User: A tyrosine sits in a loop of my target, at a site it shares with two tryptophans and several acidic residues. The protein is a cyclophilin TM1367-like domain-containing protein from Nitrososphaerota, possibly just one domain of it.

Target: MRKAVSLEFSELHEKVIIELDDSQSPKTVRAIINNLPIKVTVNRWGDELYTDETPVKAGEENAKSVVSLLDVAYWPEGSALCFFYGLTPISKQGKILPYSPVNIIGRIMSKPTANIQEFLKSVEKTHVSNKVPVTLSQL

Starting nanobody: QVQLQESGGGLVQAGGSLRLSCAASGNIKSIRLMGWYRQAPGKEREFVAAINWNDNTHYADSVKGRFTISRDNAKNTVYLQMNSLKPEDTAVYYCASGKTRYWGQGTQVTVSS

Computed backbone of the complex, before any changes:
């Protein structure tokens, strides 16, 4: 099952389309869908964006220690969603390494209106002084 | 909420050593990655080292072999042992937790030639 959802950055006036895909983590994807809409804040960690703790509770489910560019994942340790726009600070040899194993739940399907690096910088600036609110919701 | 306090910075000659400490307080069980970042004047803050919940460590290439991160869980403290210091290591060093969610106020390290 694949399902399009939107990730809206209300303060940045950006909206990103994510395709949820249950092929690797069906229990996790179901739990995410059952909790929509999810309102949380977003932080930057290298070229990863990740949320504060969500209401979604799930354990590791085919969890990965290496991810692909534009993967969306659920991070069981932080009960959080992760959006991989590039390398994390612990990445090596061109491989994108999450903080700890993550359940792959989908993929980023659209670009923000700003270029990727300007988008990530806008999140970083507000992250230091303010949390960046986002809403994940059904389309 | 987590509060982080760095200490141990100072002035040292090239080739010397310093040990930085980062004392954590608050809800530290829910935040398992501790890390060090640094910012030199006119540059972006850059990653230095991290230690995760199972004591796996990660280092920036520029410090690998010279810096060692360690943790004392009884004291809720993370250390950065900096050996063979170079003038290029001069920066404000920041401790961070929860990836980059919580930051300390920074401690200045100055390496003279």
């Amino acid at each position: 099952m694949r399902k399009a959802v939107s990730l809206e950055f209300s303060e940045l006036h950006e909206k990103v389309i994510i395709e949820l895909d249950d092929s690797q983590s069906p229990k996790t994807v179901r739990a995410i869908i059952n909790n929509l809409p999810i309102k949380v804040t977003v932080n930057r960690w290298g070229d990863e964006l990740y949320t504060d703790e969500t209401p979604v509770k799930a354990g590791e489910e085919n969890a990965k220690s290496v991810v692909s560019l534009l993967d969306v994942a659920y991070w069981p340790e932080g009960s959080a969603l992760c959006f991989f726009y590039g390398l994390t600070p612990i990445s090596k040899q061109g491989k994108i390494l999450p903080y700890s194993p993550v359940n792959i739940i989908g993929r980023i399907m659209s670009k923000p209106t700003a270029n990727i690096q300007e988008f990530l910088k806008s999140v970083e600036k507000t992250h230091v002084s303010n949390k960046v609110p986002v809403t994940l919701s059904q389309l | 909420q987590v509060q982080l306090q760095e200490s141990g910075g100072g002035l040292v000659q090239a080739g010397g050593s310093l040990r930085l400490s980062c004392a954590a307080s608050g809800n530290i069980k829910s935040i398992r990655l501790m890390g060090w970042y640094r910012q030199a004047p006119g540059k972006e803050r850059e990653f230095v080292a991290a230690i995760n919940w199972n004591d796996n460590t990660h280092y920036a290439d520029s410090v690998k072999g010279r810096f060692t991160i360690s943790r004392d869980n009884a004291k809720n403290t993370v250390y950065l042992q900096m050996n063979s210091l170079k003038p290029e290591d001069t920066a404000v060093y920041y401790c961070a937790s929860g990836k980059t969610r919580y930051w300390g106020q920074g401690t200045q390290v100055t390496v003279s030639s």

Numbering runs sequentially along each chain. What happens with H58->L in the nanobody's CDR2?

Reply: The structures and binding effects here may be plausible, but all are computed and none is measured. The starting design, our first baseline, has no reliable pose, so H58 has no known partners. This variant ranks lower. It also lacks a dependable pose, leaving the loss unexplained.

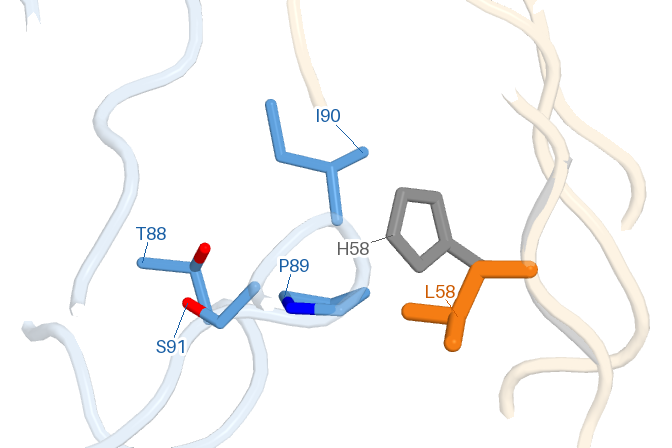
H58->L near target P89 and I90, with the old binder overlaid on the new pose, the old side chain gray, the new one orange and target residues blue. Dashes in these pictures mark polar contacts in a single prediction; the text goes by what most predictions agree on, which may be fewer bonds.

User: What about R32->I in CDR1?

Reply: R32 has no assignable contacts either. The edit is predicted to be deleterious, and the binder's placement stays uncertain.

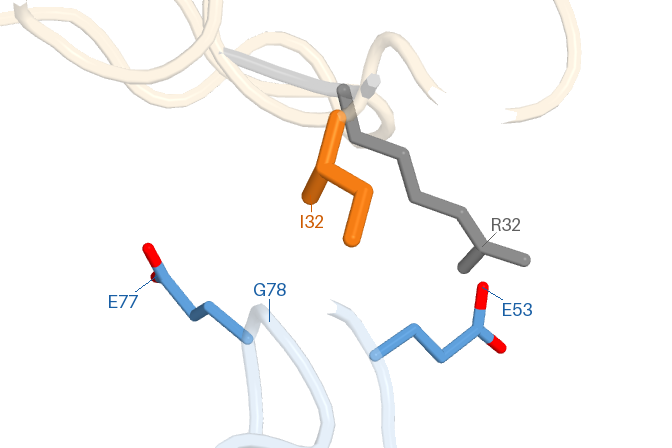
R32->I with target E53, E77 and G78, the old binder overlaid on the new pose.

User: And W53->N in CDR2 with K99->W in CDR3?

Reply: Neither original residue has established partners. Together the edits are predicted to be neutral. No convincing pose emerges, and the baseline stays.

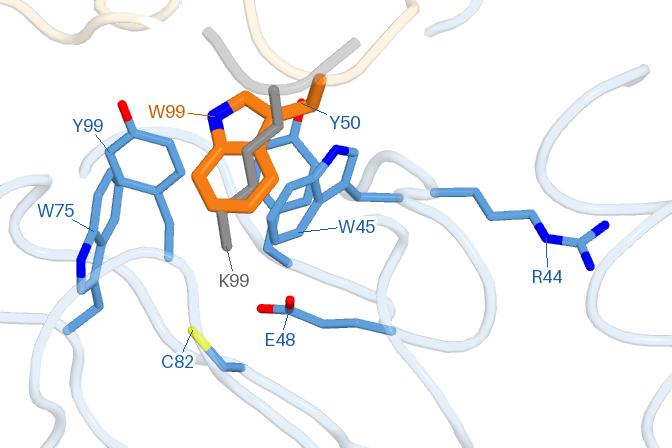
K99->W with target W45, E48, Y50 and W75.

User: How does R32->F fare?

Reply: Replacing that same unplaced arginine with an aromatic ring ranks lower. No reliable contacts show why.

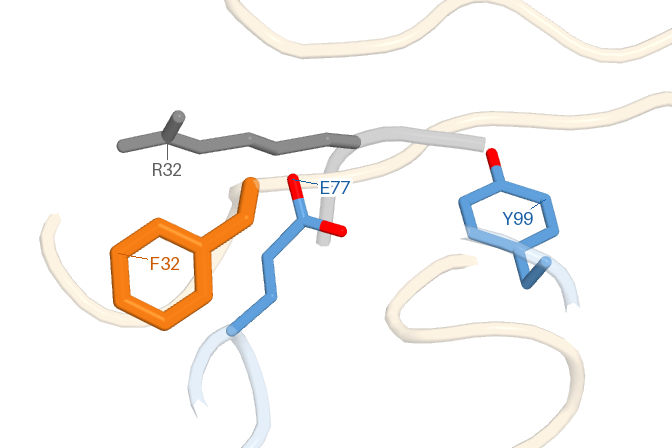
R32->F with target E77 and Y99.

User: What if R32->Y comes with T100->E in CDR3?

Reply: T100, like R32, has no known partner. The pair is predicted to be deleterious and yields no settled pose. Every replacement of R32 so far loses ground, though here the glutamate could be responsible.

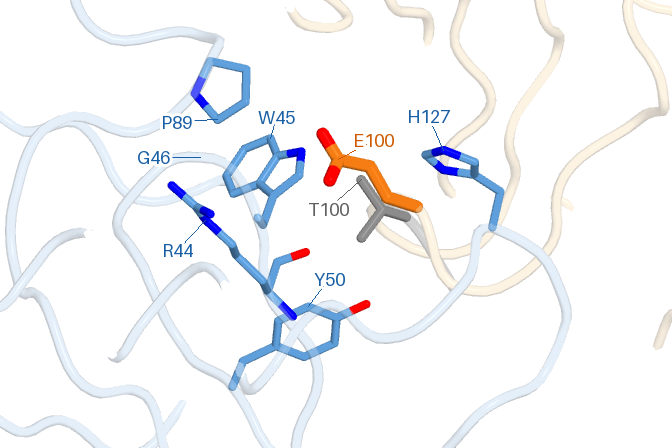
T100->E with target R44, W45 and Y50.

User: How about T100->L with R101->K?

Reply: These CDR3 neighbours have no defined contacts in the baseline. The variant ranks lower, and its pose is too uncertain to suggest a cause.

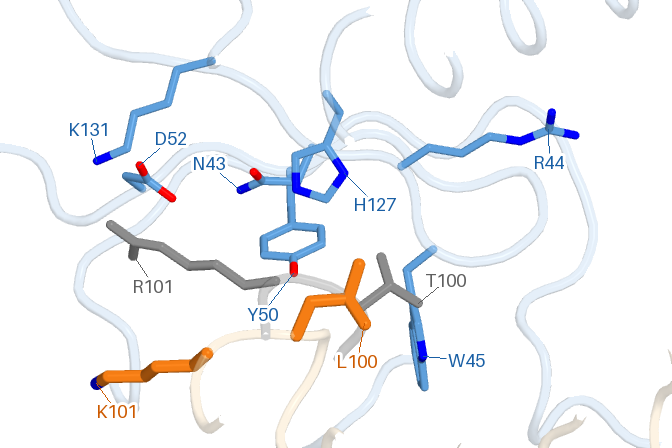
T100->L and R101->K with target N43, W45, Y50 and D52.

User: And K99->T with R101->S?

Reply: Both positively charged residues lack known partners. Swapping them for small polar ones is predicted to be deleterious, again without a trustworthy pose.

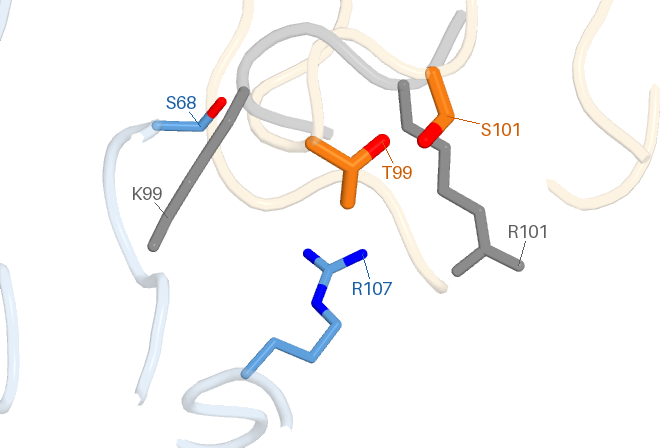
K99->T and R101->S with target S68 and R107, the old binder overlaid on the new pose.

User: What do G98->A and K99->Y do?

Reply: Neither CDR3 residue can be placed against the target beforehand. This variant ranks below the baseline, which is still the starting design. Its own placement is unresolved too.

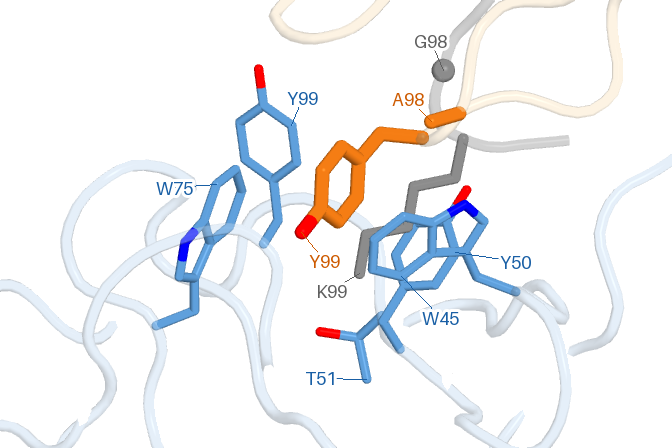
G98->A and K99->Y with target W45, Y50 and W75, the old binder overlaid on the new pose.

User: What about L33->I in CDR1 with N56->L in CDR2?

Reply: Neither L33 nor N56 has identifiable contacts. The variant ranks far higher and becomes the baseline. A confident pose appears, centred on the loop tyrosine, target Y99. Binder I33 rests against target W75 and Y99, while L56 lies against Y99 and hydrogen-bonds to it through the backbone. Burying these aromatic surfaces under aliphatic side chains probably helps, but this variant cannot separate the two edits.

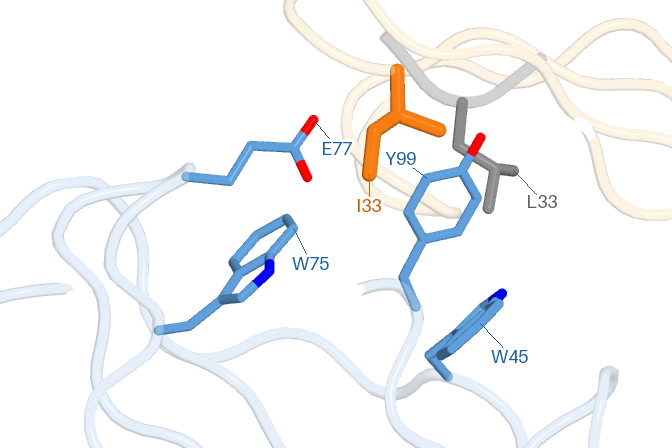
L33->I with target W45, W75, E77 and Y99.

User: From there, what of I51->V in CDR2 with R101->W?

Reply: Binder I51 makes a backbone hydrogen bond to target Y99. R101 lies against target N43 and D52, forming a salt bridge with the latter. The pair is predicted to be beneficial and is carried forward.

V51 only grazes Y99, but W101 spreads across target T41, V42, N43, Y50, T51, D52 and H127. Elsewhere, binder I33 reaches target E77, and T100 gains hydrogen bonds to N43. The broad indole may more than repay the lost salt bridge, although its effect is not isolated.

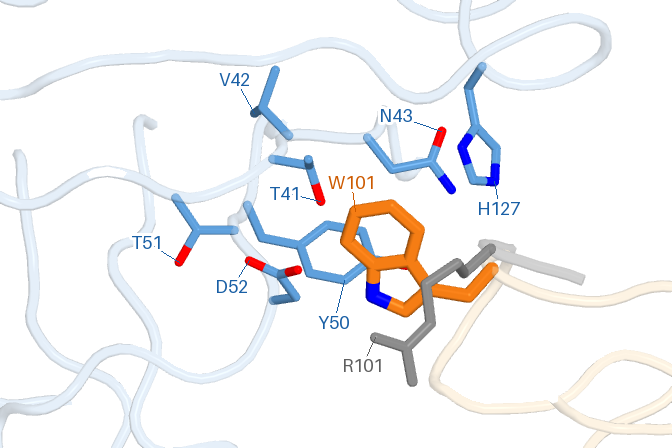
R101->W with target T41, V42, N43, Y50, T51, D52 and H127.

User: What if L56->N restores the asparagine?

Reply: Binder L56 sits against target Y99 and S100. Reverting it is predicted to be strongly deleterious, and the confident pose disappears. This lone edit shows that the baseline depends on the leucine, probably because a polar amide of similar size covers the tyrosine ring less favorably.

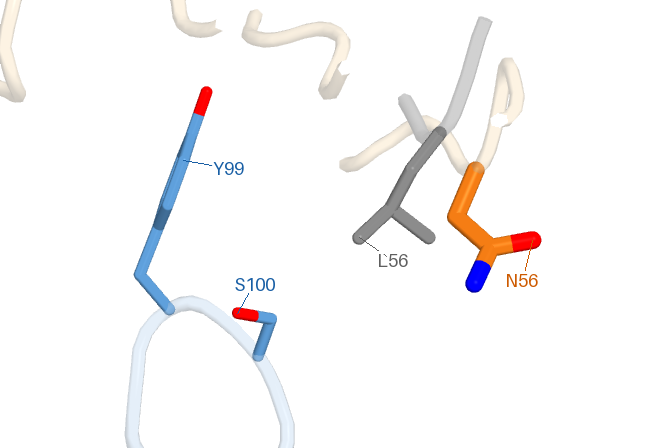
L56->N with target Y99 and S100.

User: And V51->Y with L56->F?

Reply: V51 just brushes target Y99, while L56 contacts Y99 and S100. With both made aromatic, the variant ranks far lower. It has no dependable pose. The larger rings may crowd CDR2 or its fit against the target loop, but either edit could be responsible.

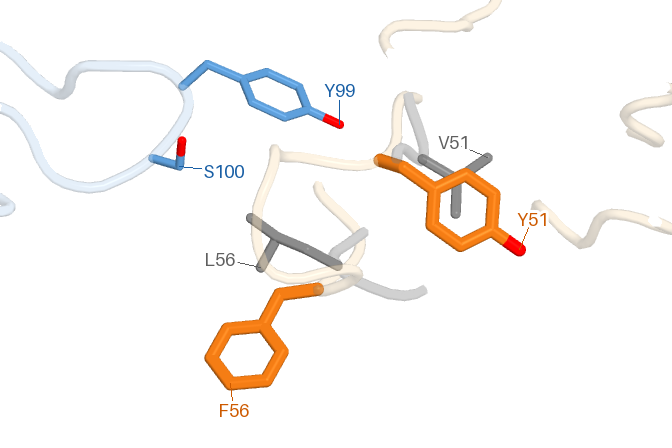
V51->Y and L56->F with target Y99 and S100, the variant overlaid on the earlier design's pose.

User: How do S30->F in CDR1 and T100->V fare?

Reply: S30 has no persistent target contact. T100 hydrogen-bonds to target N43 and Y50 through both backbone and side chain, and also to the backbone of R44. This variant ranks higher, making it the new baseline.

F30 touches target D52. V100 keeps the backbone bonds and adds packing against target W45, while binder W101 loses H127. Valine has threonine's branched shape with a methyl in place of the hydroxyl, which may suit the neighbouring tryptophan. F30 could also contribute.

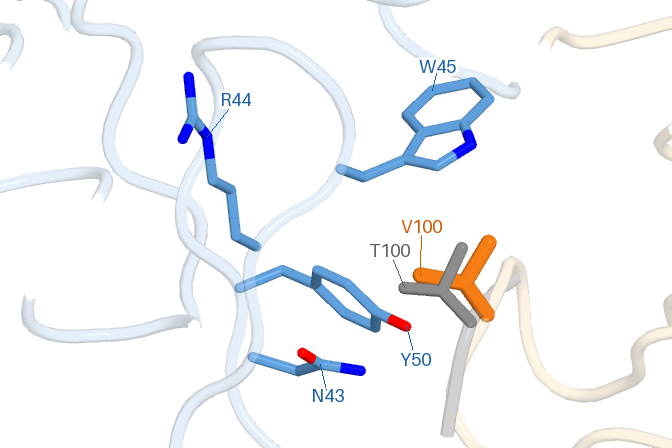
T100->V with target N43, R44, W45 and Y50.

User: What about V51->P with W101->Y?

Reply: In this baseline, V51 has a backbone hydrogen bond to target Y99. W101 covers target T41 to N43 and Y50 to D52, with a backbone bond to Y50. The prediction is strongly deleterious, and no reliable pose survives. Proline lacks a backbone NH and may distort CDR2, while tyrosine offers less surface than tryptophan. Their effects cannot be separated.

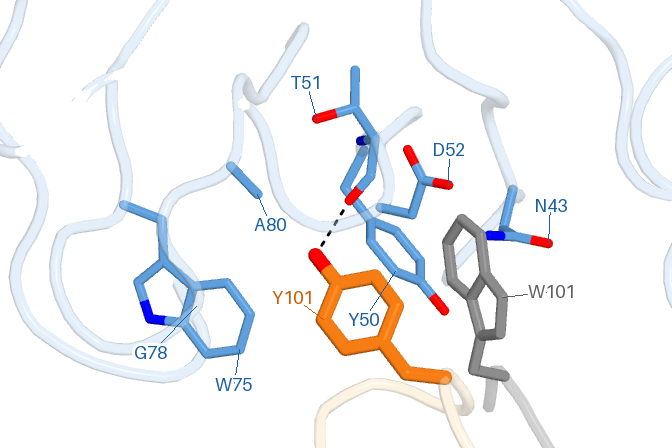
W101->Y with target N43, Y50, T51 and D52.

User: And N54->G in CDR2?

Reply: N54 makes no lasting contact with the target. The edit is predicted to be beneficial and is kept. G54 has no steady contact either, but binder K99 now rests against target Y99. Glycine may ease a turn in CDR2, though the contacts do not establish that.

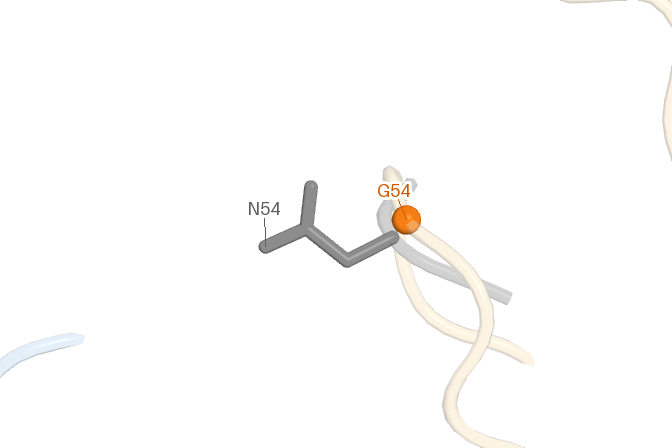
N54->G, with no target residue close enough to be drawn.

User: Which design is best overall, and what does this target want?

Reply: The best carries S30->F, L33->I, I51->V, N54->G, N56->L, T100->V and R101->W. It ranks far above the start, with a confident predicted interface.

Final nanobody: QVQLQESGGGLVQAGGSLRLSCAASGNIKFIRIMGWYRQAPGKEREFVAAVNWGDLTHYADSVKGRFTISRDNAKNTVYLQMNSLKPEDTAVYYCASGKVWYWGQGTQVTVSS

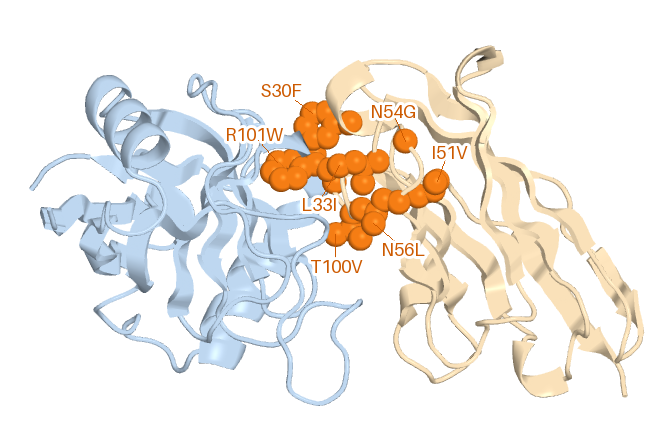
The final complex, with the target pale blue, the binder pale orange and side chains differing from the start shown as orange spheres.

The predictions favor surrounding target Y99. Leucine at binder position 56 has the clearest support, joined by I33, A50, H58 and backbone bonds from V51 and N52. Nearby, glycine is preferred to asparagine at 54.

They also favor CDR3 lying along the target's strands, with backbone bonds to N43 and Y50, a small branched hydrophobe at 100 against W45, and a broad tryptophan at 101. Those side-chain preferences come from paired edits, so they are less certain. Binder K29, D61 and K99 supply modelled salt bridges to target E53, K92 and E48 respectively, while framework F47 covers P89 and I90.

The predictions argue against asparagine at binder position 56, aromatics at both 51 and 56, and proline at 51 combined with tyrosine at 101, since each costs the design its confident pose.